Client: The target is the antibiotic biosynthesis monooxygenase from Sinimarinibacterium flocculans: MTTRDYIEWAPFRVRSGVSEAQLLASSAALQEQFVARQAGFRTRELLRSADGQWVDLVRWDSREAAETAMAAVGTSAACQAYFVLLEPSDAAGGVVLFEPVAVYA

The starting antibody Fv, numbered sequentially along each chain, is: VH: QVQLVQSGAEMKKPGSSVKVSCKASGGTSTFSAIDWVRQAPGQGLEWMGGIFVLLDTTKYAEKFQGRLTITADRATNTAYMELSSLRFEDTAIYYCARVYNRGFMFFFIAYWGQGTLVTVSS VL: DIVMTQSPLSLPVTPGEPASISCRSNQSLVSIVGLNYLNWYLQRPGQSPQVLIYFAEYRFPGVPDRFSGSGSGTDFTLKISRVEAEDVGVYYCMQSLQGPYTFGPGTKVDIK

Predicted complex (target, then binder):
């Protein structure tokens, strides 16, 4: 049986007045100081659509790894510094967790 | 365009319980954080507690600990509060509210339901 | 618990004129990254509260730019540059730094 990554899909828009350079600098700090240190972290990609929708796409070893990291977010200065740059919008929703059902290569 | 629609007004007697529902629409419900806030007649707003739906994790203001239960049903995008051992001073409008959050980092209450009047009288 | 106070508690206004509401906390609302967890809500008569300002100074999407927030630490101000008739209601500040979340007592804004 093939172990599948557990996928975190975290959409957002950037607050007015925040530059892409500011976002990327904070994203890099977030990666180094928090995300890469979480048990079960595999990969992270920061994605952007043509209309200014962003997504943090994170792959984890397991559902438990993703949920543990999500709980640890609440005490992270790096997470707070990153999240303050984002626009509060429930239209983009909160974080969604996916189980990959099939993978093609 | 999050909308929160609450169940209708309730008339209750002292010592009974009330259960208020809050159905969410719009947005993504998997990581919904729902708070409950009440407002007694002519009074200000009082935070009661909340639920982080994905992890079924609840927090309660100490004054309500033991009497308040907050639950959620992800299949129907509905949160509930149940307040037991009702007293006359529990007469209030009860609001559910959607919290803006990222994981366990909770920022502020962003959207409010229409409110549910609960009247406790003999 | 963090205690929130507001002044004035009642604010009669004339349409077209500015208004200013003060909010104070008994503890600093500043996070370790310098973010103030102070939020402002308006409750119009017969309506649910609605968010106006978050993190002390940012307008929630769709809030008119006549509303502005300022302050840091324990002292905060909401300003309305030109009061309109639809601005009547009760204004609450609220801290969301730590549980239990607490609201100020409210400032009732009314037309003279």
């Amino acid at each position: 049986m093939t172990t599948r990554d557990y996928i975190e899909w975290a959409p957002f828009r950037v607050r007015s007045g925040v530059s892409e350079a500011q976002l990327l600098a904070s994203s890099a700090a977030l990666q180094e100081q928090f995300v890469a240190r979480q048990a079960g972290f595999r990969t992270r990609e920061l994605l952007r659509s043509a209309d200014g929708q962003w997504v943090d796409l994170v792959r984890w070893d397991s559902r438990e790894a993703a949920e543990t990291a999500m709980a640890a977010v609440g005490t992270s200065a790096a997470c707070q510094a990153y999240f303050v740059l984002l626009e509060p919008s429930d239209a983009a929703g909160g974080v969604v967790l996916f189980e990959p059902v099939a993978v093609y290569a | 365009q999050v909308q929160l629609v609450q169940s209708g007004a309730e008339m209750k007697k002292p010592g009974s319980s009330v259960k208020v529902s809050c159905k969410a629409s719009g947005g993504t419900s998997t990581f919904s954080a729902i708070d409950w806030v009440r407002q007694a007649p002519g009074q200000g707003l009082e935070w009661m507690g909340g639920i982080f739906v994905l992890l079924d994790t609840t927090k309660y203001a100490e004054k309500f600990q033991g009497r308040l239960t907050i639950t959620a049903d992800r299949a129907t995008n509905t949160a509930y509060m149940e307040l037991s051992s009702l007293r006359f001073e529990d007469t209030a409008i009860y609001y559910c509210a959607r919290v803006y959050n990222r994981g366990f980092m909770f920022f502020f209450i962003a959207y409010w339901g229409q409110g549910t009047l609960v009247t406790v009288s003999s | 618990d963090i205690v929130m106070t507001q002044s004035p508690l009642s604010l009669p206004v004339t349409p077209g004129e500015p208004a200013s509401i003060s909010c104070r906390s008994n503890q600093s609302l500043v996070s370790i990254v310098g973010l103030n967890y102070l939020n402002w809500y308006l409750q119009r008569p017969g309506q649910s509260p609605q968010v106006l300002i978050y993190f002390a100074e940012y307008r929630f999407p769709g809030v008119p730019d006549r509303f502005s927030g300022s302050g840091s630490g324990t002292d905060f101000t909401l300003k309305i540059s030109r009061v309109e008739a639809e601005d009547v209601g009760v204004y609450y500040c609220m801290q969301s730094l730590q549980g239990p979340y607490t609201f100020g007592p409210g400032t009732k804004v009314d037309i003279k």

Consultant: The structures and binding effects here, however plausible, are computed rather than measured.

Client: Is the mutant with heavy-chain (HC) Gly27Arg and Arg102Ile and light-chain (LC) Phe55Trp a stronger binder than the start?

Consultant: No, it is predicted to be far weaker. HC Ile102 packs against target Phe83 and Leu86 to Pro88, but cannot make the arginine's hydrogen bond to the target's Pro11 backbone. LC Trp55 gives up the packing on target Val84, HC Arg27 finds no steady partner, and the binder shifts. The blame cannot be divided, and the start remains the running best.

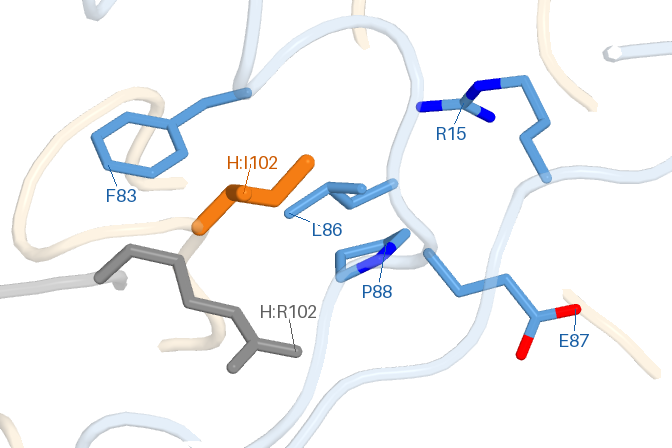
HC Arg102Ile near target Phe83 and Leu86 to Pro88, with the old binder overlaid on the new pose (old side chain gray, new orange, target residues blue). Here and below, any dashes link polar atoms that lie close in one sampled model; the discussion ignores those that don't recur across predictions.

Client: Would it bind better or worse after HC Gly103Phe and Ala110Leu?

Consultant: Better, by prediction, and this becomes the running best. HC Gly103 only grazes target Met70, whereas Phe103 reaches target Glu8, Met70, Val73, Phe83 and Val95. The ring plausibly fills a largely hydrophobic hollow that glycine leaves empty. HC Leu110 also adds contact with target Asp90, so neither change earns sole credit.

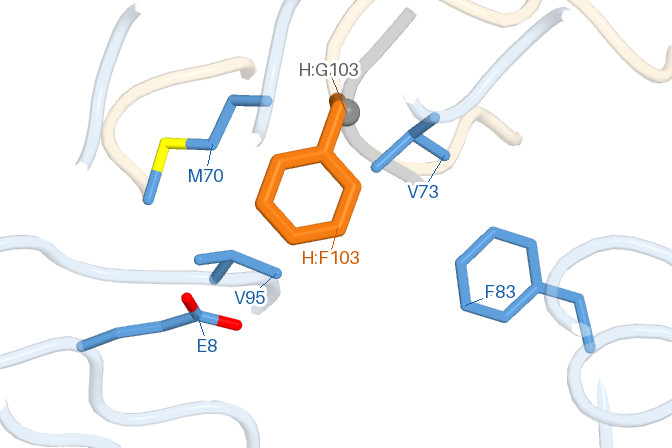
HC Gly103Phe among target Glu8, Met70, Val73, Phe83 and Val95.

Client: Is LC Phe55Arg bad news for binding?

Consultant: Yes, very bad news in the model, so it is dropped. The original ring, in CDR-L2, rests on target Val84, and the mutant has no reliable placement. A flexible, charged side chain probably suits that nonpolar spot poorly, especially with target Arg15 nearby.

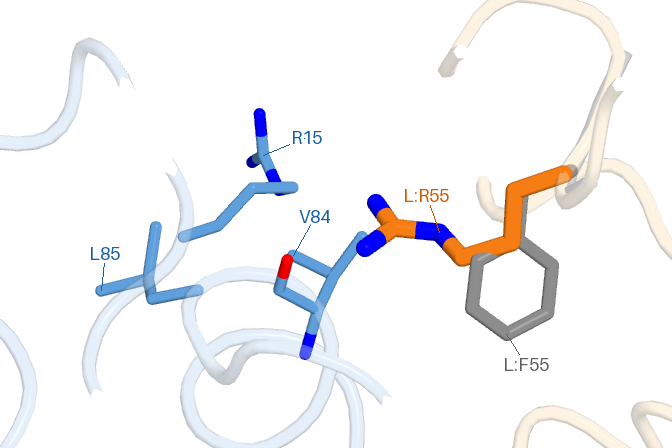
LC Phe55Arg overlaid on the earlier pose, near target Arg15, Val84 and Leu85.

Client: Does the mutant with HC Tyr100Asp, Phe103Gln and Phe108Ala gain or lose affinity?

Consultant: It loses a great deal of predicted affinity and is discarded. Three CDR-H3 rings go at once: Tyr100 and Phe108 from target Pro88, and Phe103 from its hollow. No convincing complex emerges, perhaps because polar or small replacements cannot cover those surfaces.

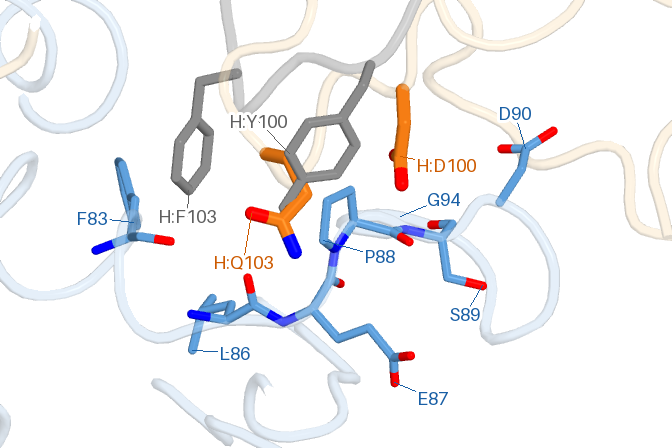
HC Phe103Gln and Tyr100Asp overlaid on the earlier pose, with target Phe83, Leu86 to Asp90 and Gly94.

Client: Tell me plainly whether HC Phe107Ser helps or harms binding.

Consultant: It harms predicted binding severely, so Phe107 stays. Its ring lies against target Phe83, while serine holds no lasting contact. HC Thr30 also loses its hold on target Leu97. As a lone change, this suggests that position 107 needs a large nonpolar side chain.

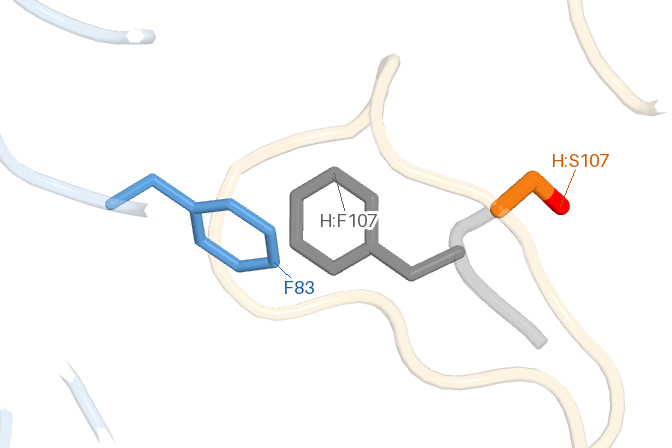
HC Phe107Ser beside target Phe83.

Client: Does HC Thr30Ile weaken binding?

Consultant: No, computed binding looks unaffected, and the running best stands. In CDR-H1, isoleucine keeps the backbone-to-backbone hydrogen bond with target Val95 and the packing on target Leu97. Lacking a hydroxyl, it loses threonine's bond to the Leu97 backbone, which appears dispensable.

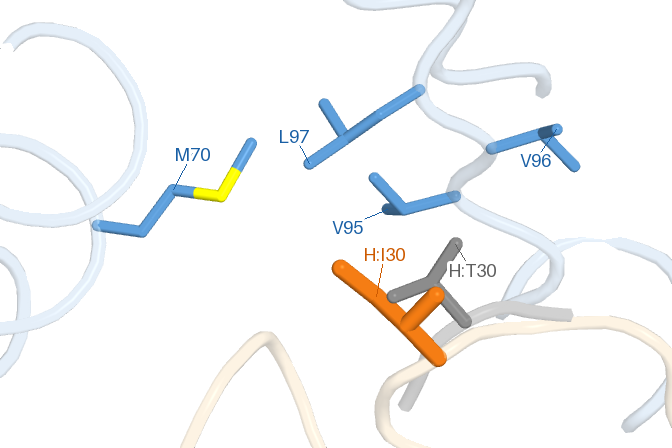
HC Thr30Ile with target Met70 and Val95 to Leu97.

Client: Is the HC Phe31Thr and LC Leu35Pro mutant stronger than the running best?

Consultant: No, it is predicted to be equivalent and is not kept. HC Phe31 covers target Met70, Val95 and Leu97, while threonine merely brushes target Gly93 to Val95. LC Pro35 retains target Val84 but loses Gln80. Gains elsewhere, including a hydrogen bond from LC Tyr58 to target Arg15, may compensate.

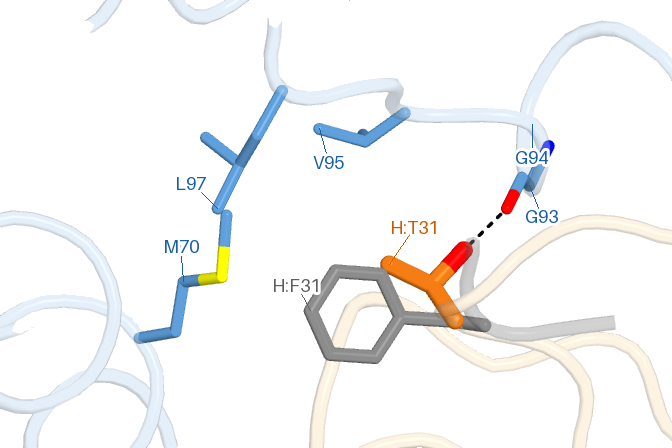
HC Phe31Thr with target Met70, Gly93 to Val95 and Leu97.

Client: Would binding be better or worse after LC Tyr37Ser and Tyr54Arg?

Consultant: Much worse, the prediction says, so both tyrosines stay. LC Tyr37 lightly touches target Gln80, and framework Tyr54 leans on target Pro88. The mutant cannot be placed with confidence. Trading a ring on proline for a positive charge near target Arg15 could be costly, though the serine may matter too.

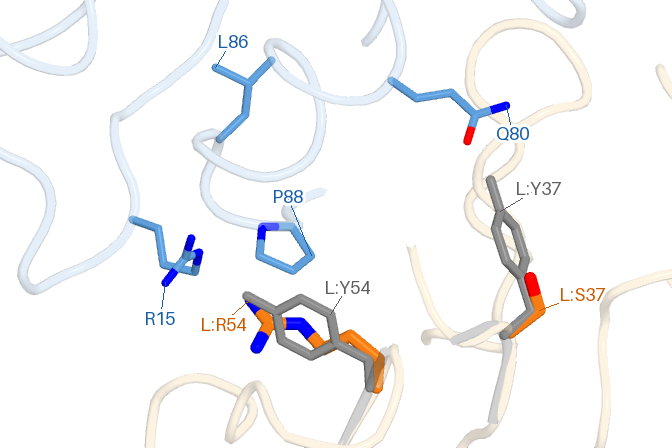
LC Tyr54Arg and Tyr37Ser overlaid on the earlier pose, with target Arg15, Gln80, Leu86 and Pro88.

Client: Are HC Phe31Ile and Leu110Lys bad news?

Consultant: Yes, predicted binding falls sharply, and they are dropped. HC Lys110 goes beyond leucine's simple packing, forming a salt bridge with target Asp90 and a hydrogen bond to the target's Pro88 backbone. But HC Ile31 has no steady contact, and HC Thr30 loses its hydrogen bonds. Similar losses are tolerated in the Phe31Thr mutant, so the cost of shedding water from lysine may contribute.

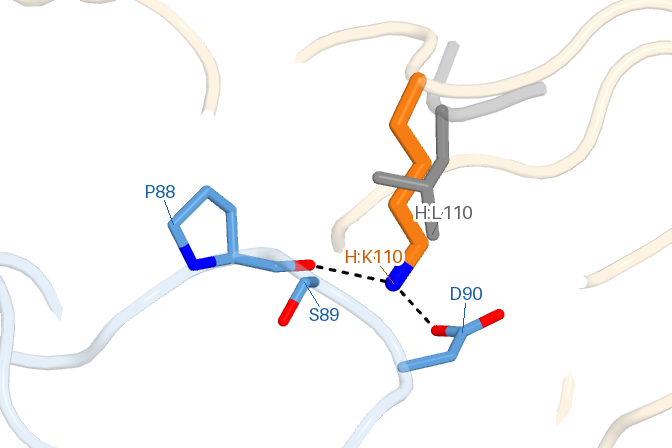
HC Leu110Lys with target Pro88, Ser89 and Asp90.

Client: Do HC Tyr100Phe, HC Phe107Val and LC Phe60Tyr gain or lose affinity?

Consultant: They lose heavily in the prediction, with no dependable pose, and are set aside. HC Tyr100 and LC Phe60 both contact target Pro88, and their replacements remain aromatic. Taking the HC Phe107 ring off target Phe83 is the likeliest cause, given the serine result, but it is not isolated here.

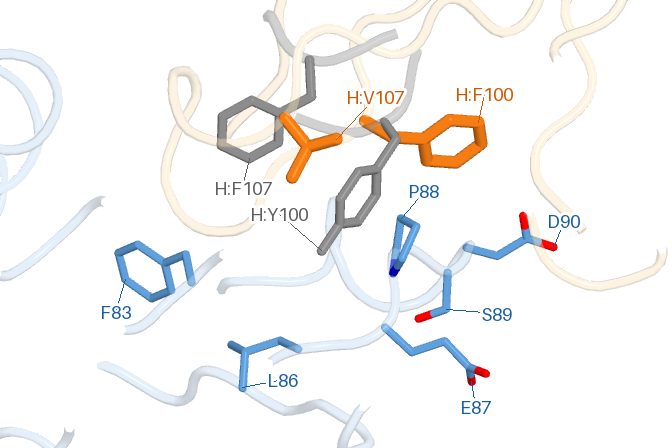
HC Tyr100Phe and Phe107Val with target Phe83 and Leu86 to Asp90.

Client: Plainly, do HC Met105Val and LC Tyr58Glu help or harm?

Consultant: Neither, really, as modelled, so the running best is unchanged. HC Met105 spans target Val73, Gly74, Gln80 and Phe83, while the shorter valine reaches only Val73. LC Glu58 exchanges packing on target Arg15 and Val84 for a salt bridge with Arg15. Loss and gain may cancel.

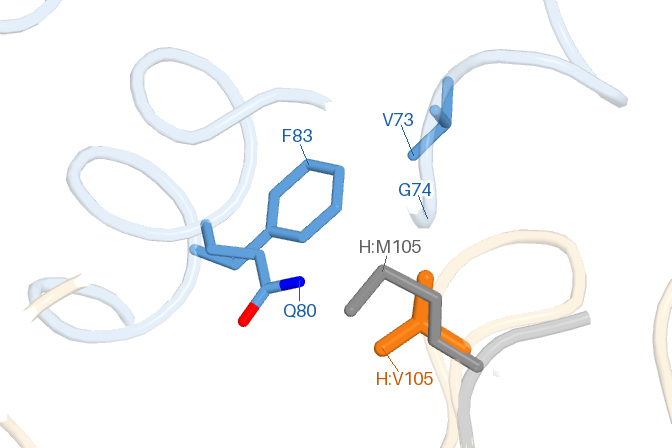
HC Met105Val with target Val73, Gly74, Gln80 and Phe83.

Client: Do HC Tyr100Met, LC Val33Ala and LC Tyr54Phe weaken binding?

Consultant: Yes, greatly, by prediction, and none is kept. HC Met100 and LC Phe54 still meet target Pro88, and LC Ala33 still meets target Ala77 and Gln80. Although LC Pro61 slips off target Glu87, the contacts do not explain so large a drop.

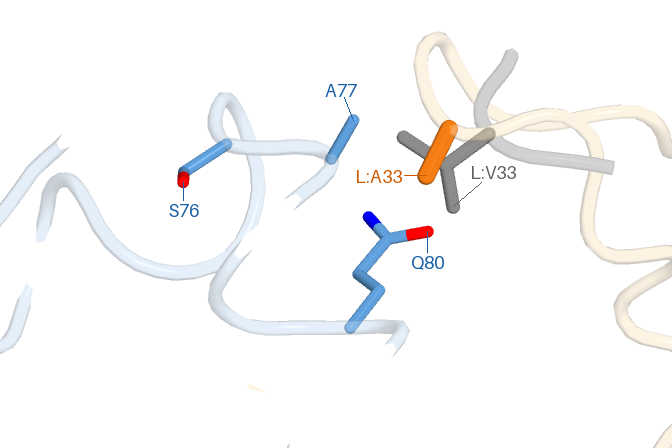
LC Val33Ala with target Ser76, Ala77 and Gln80.

Client: Is the mutant with LC Ile32Glu, Leu35Val and Pro61Val stronger?

Consultant: Yes, it is predicted to be stronger and becomes the running best. LC Glu32 settles against target Ala77, where isoleucine only skims target Thr75. LC Val35 keeps target Val84 but releases Gln80, and LC Val61 leaves target Glu87. HC Arg102 also regains its bond to the target's Pro11 backbone. The binder may seat better overall, but no single change can be credited.

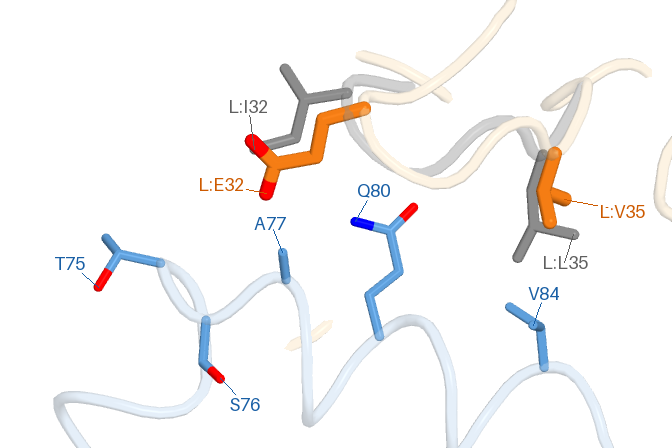
LC Ile32Glu and Leu35Val with target Thr75 to Ala77, Gln80 and Val84, the old binder overlaid on the new pose.

Client: Would it bind better or worse after HC Phe104Ala?

Consultant: Better, according to the model, so this is now the running best. Alanine keeps the contact with target Ala71 and restores a backbone-to-backbone hydrogen bond with target Met70, present at the start but lost in the mutant that introduces HC Phe103. With that bulky neighbour in place, a small residue may let the loop sit closer to the helix.

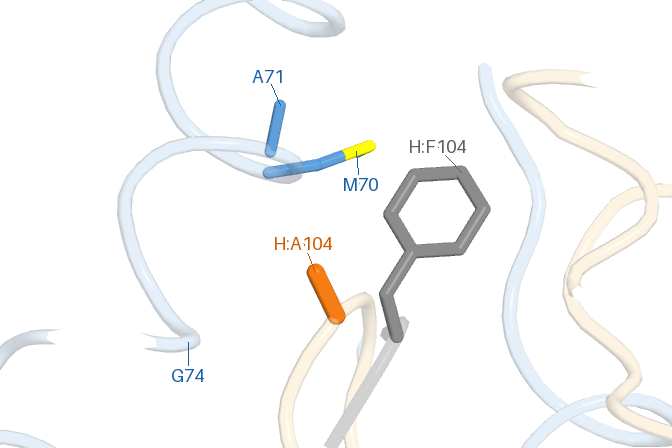
HC Phe104Ala with target Met70, Ala71 and Gly74.

Client: Are HC Gly27Tyr, HC Phe107Leu and LC Ser31Arg bad news?

Consultant: Yes, expected binding is far poorer, so they are rejected. HC Tyr27 gains contact with target Ala92, and LC Arg31 keeps serine's hydrogen bond to target Gln80 while adding packing. HC Leu107, however, hardly reaches target Phe83. Losing that ring is again the main suspect, hinting that being hydrophobic is not enough there.

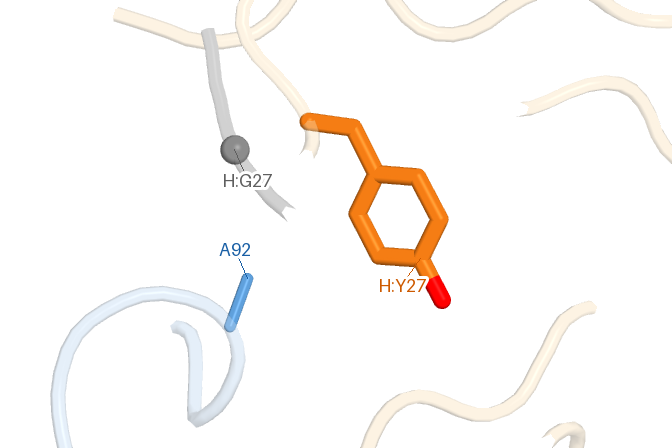
HC Gly27Tyr near target Ala92, with the old binder overlaid on the new pose.

Client: Do HC Thr28Arg and Leu55Tyr gain or lose affinity?

Consultant: They lose predicted affinity and are not kept. HC Thr28 grazes target Ala92, while arginine finds no stable partner. In CDR-H2, Leu55 sits on target Ala71, but tyrosine only brushes target Met70, and neighbouring HC Leu54 loses target Glu67. The ring may fit poorly against this helix.

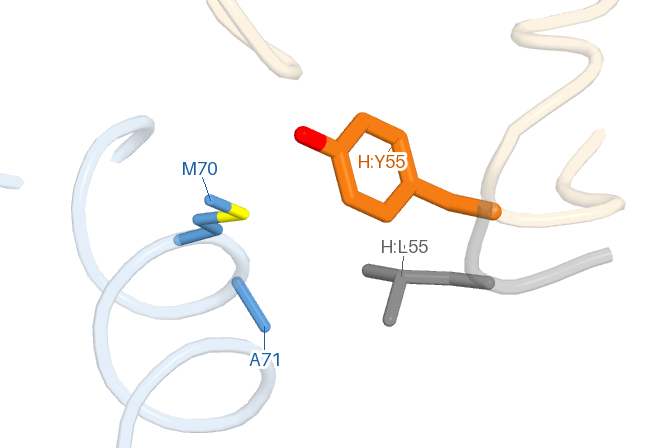
HC Leu55Tyr with target Met70 and Ala71.

Client: Which design is best overall?

Consultant: The one carrying HC Gly103Phe, Phe104Ala and Ala110Leu with LC Ile32Glu, Leu35Val and Pro61Val. It is predicted to bind far better than the start, with a confidently modelled interface. Its sequence is: VH: QVQLVQSGAEMKKPGSSVKVSCKASGGTSTFSAIDWVRQAPGQGLEWMGGIFVLLDTTKYAEKFQGRLTITADRATNTAYMELSSLRFEDTAIYYCARVYNRFAMFFFILYWGQGTLVTVSS VL: DIVMTQSPLSLPVTPGEPASISCRSNQSLVSEVGVNYLNWYLQRPGQSPQVLIYFAEYRFVGVPDRFSGSGSGTDFTLKISRVEAEDVGVYYCMQSLQGPYTFGPGTKVDIK

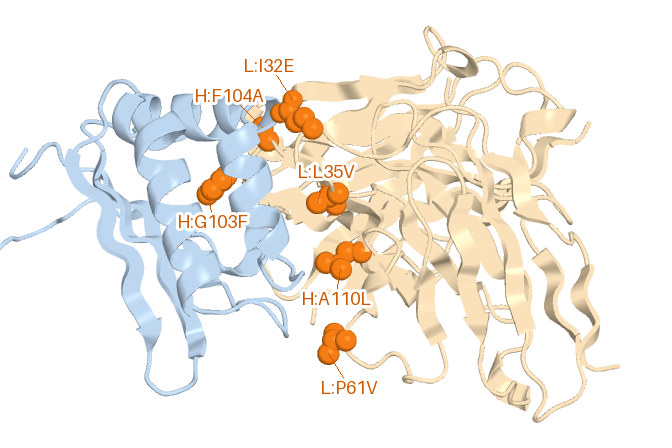
The whole final complex, with the target pale blue, the binder pale orange and side chains that differ from the start as orange spheres.

Client: What does this target want from a binder?

Consultant: The predictions favor an aromatic CDR-H3 over the target's hydrophobic surface: HC Phe107 on target Phe83, and HC Phe103 among target Met70, Val73 and Val95. Beside Phe103, they prefer small Ala104, whose backbone bonds to target Met70. They also support keeping LC Phe55 on target Val84 and the rings of HC Tyr100, HC Phe108 and LC Tyr54 around target Pro88, though those three change only in combinations.

Polar contacts complete the modelled interface: LC Ser31 and Tyr37 with target Gln80, LC Tyr58 with target Arg15, and HC Arg98 with target Asp90. HC 30 tolerates isoleucine, and HC 31, HC 105 and LC 35 accept smaller residues in the combinations tried.

The predictions disfavor shrinking HC Phe107, putting charge in place of the rings on target Val84 or Pro88, and counting on a new salt bridge alone to improve binding.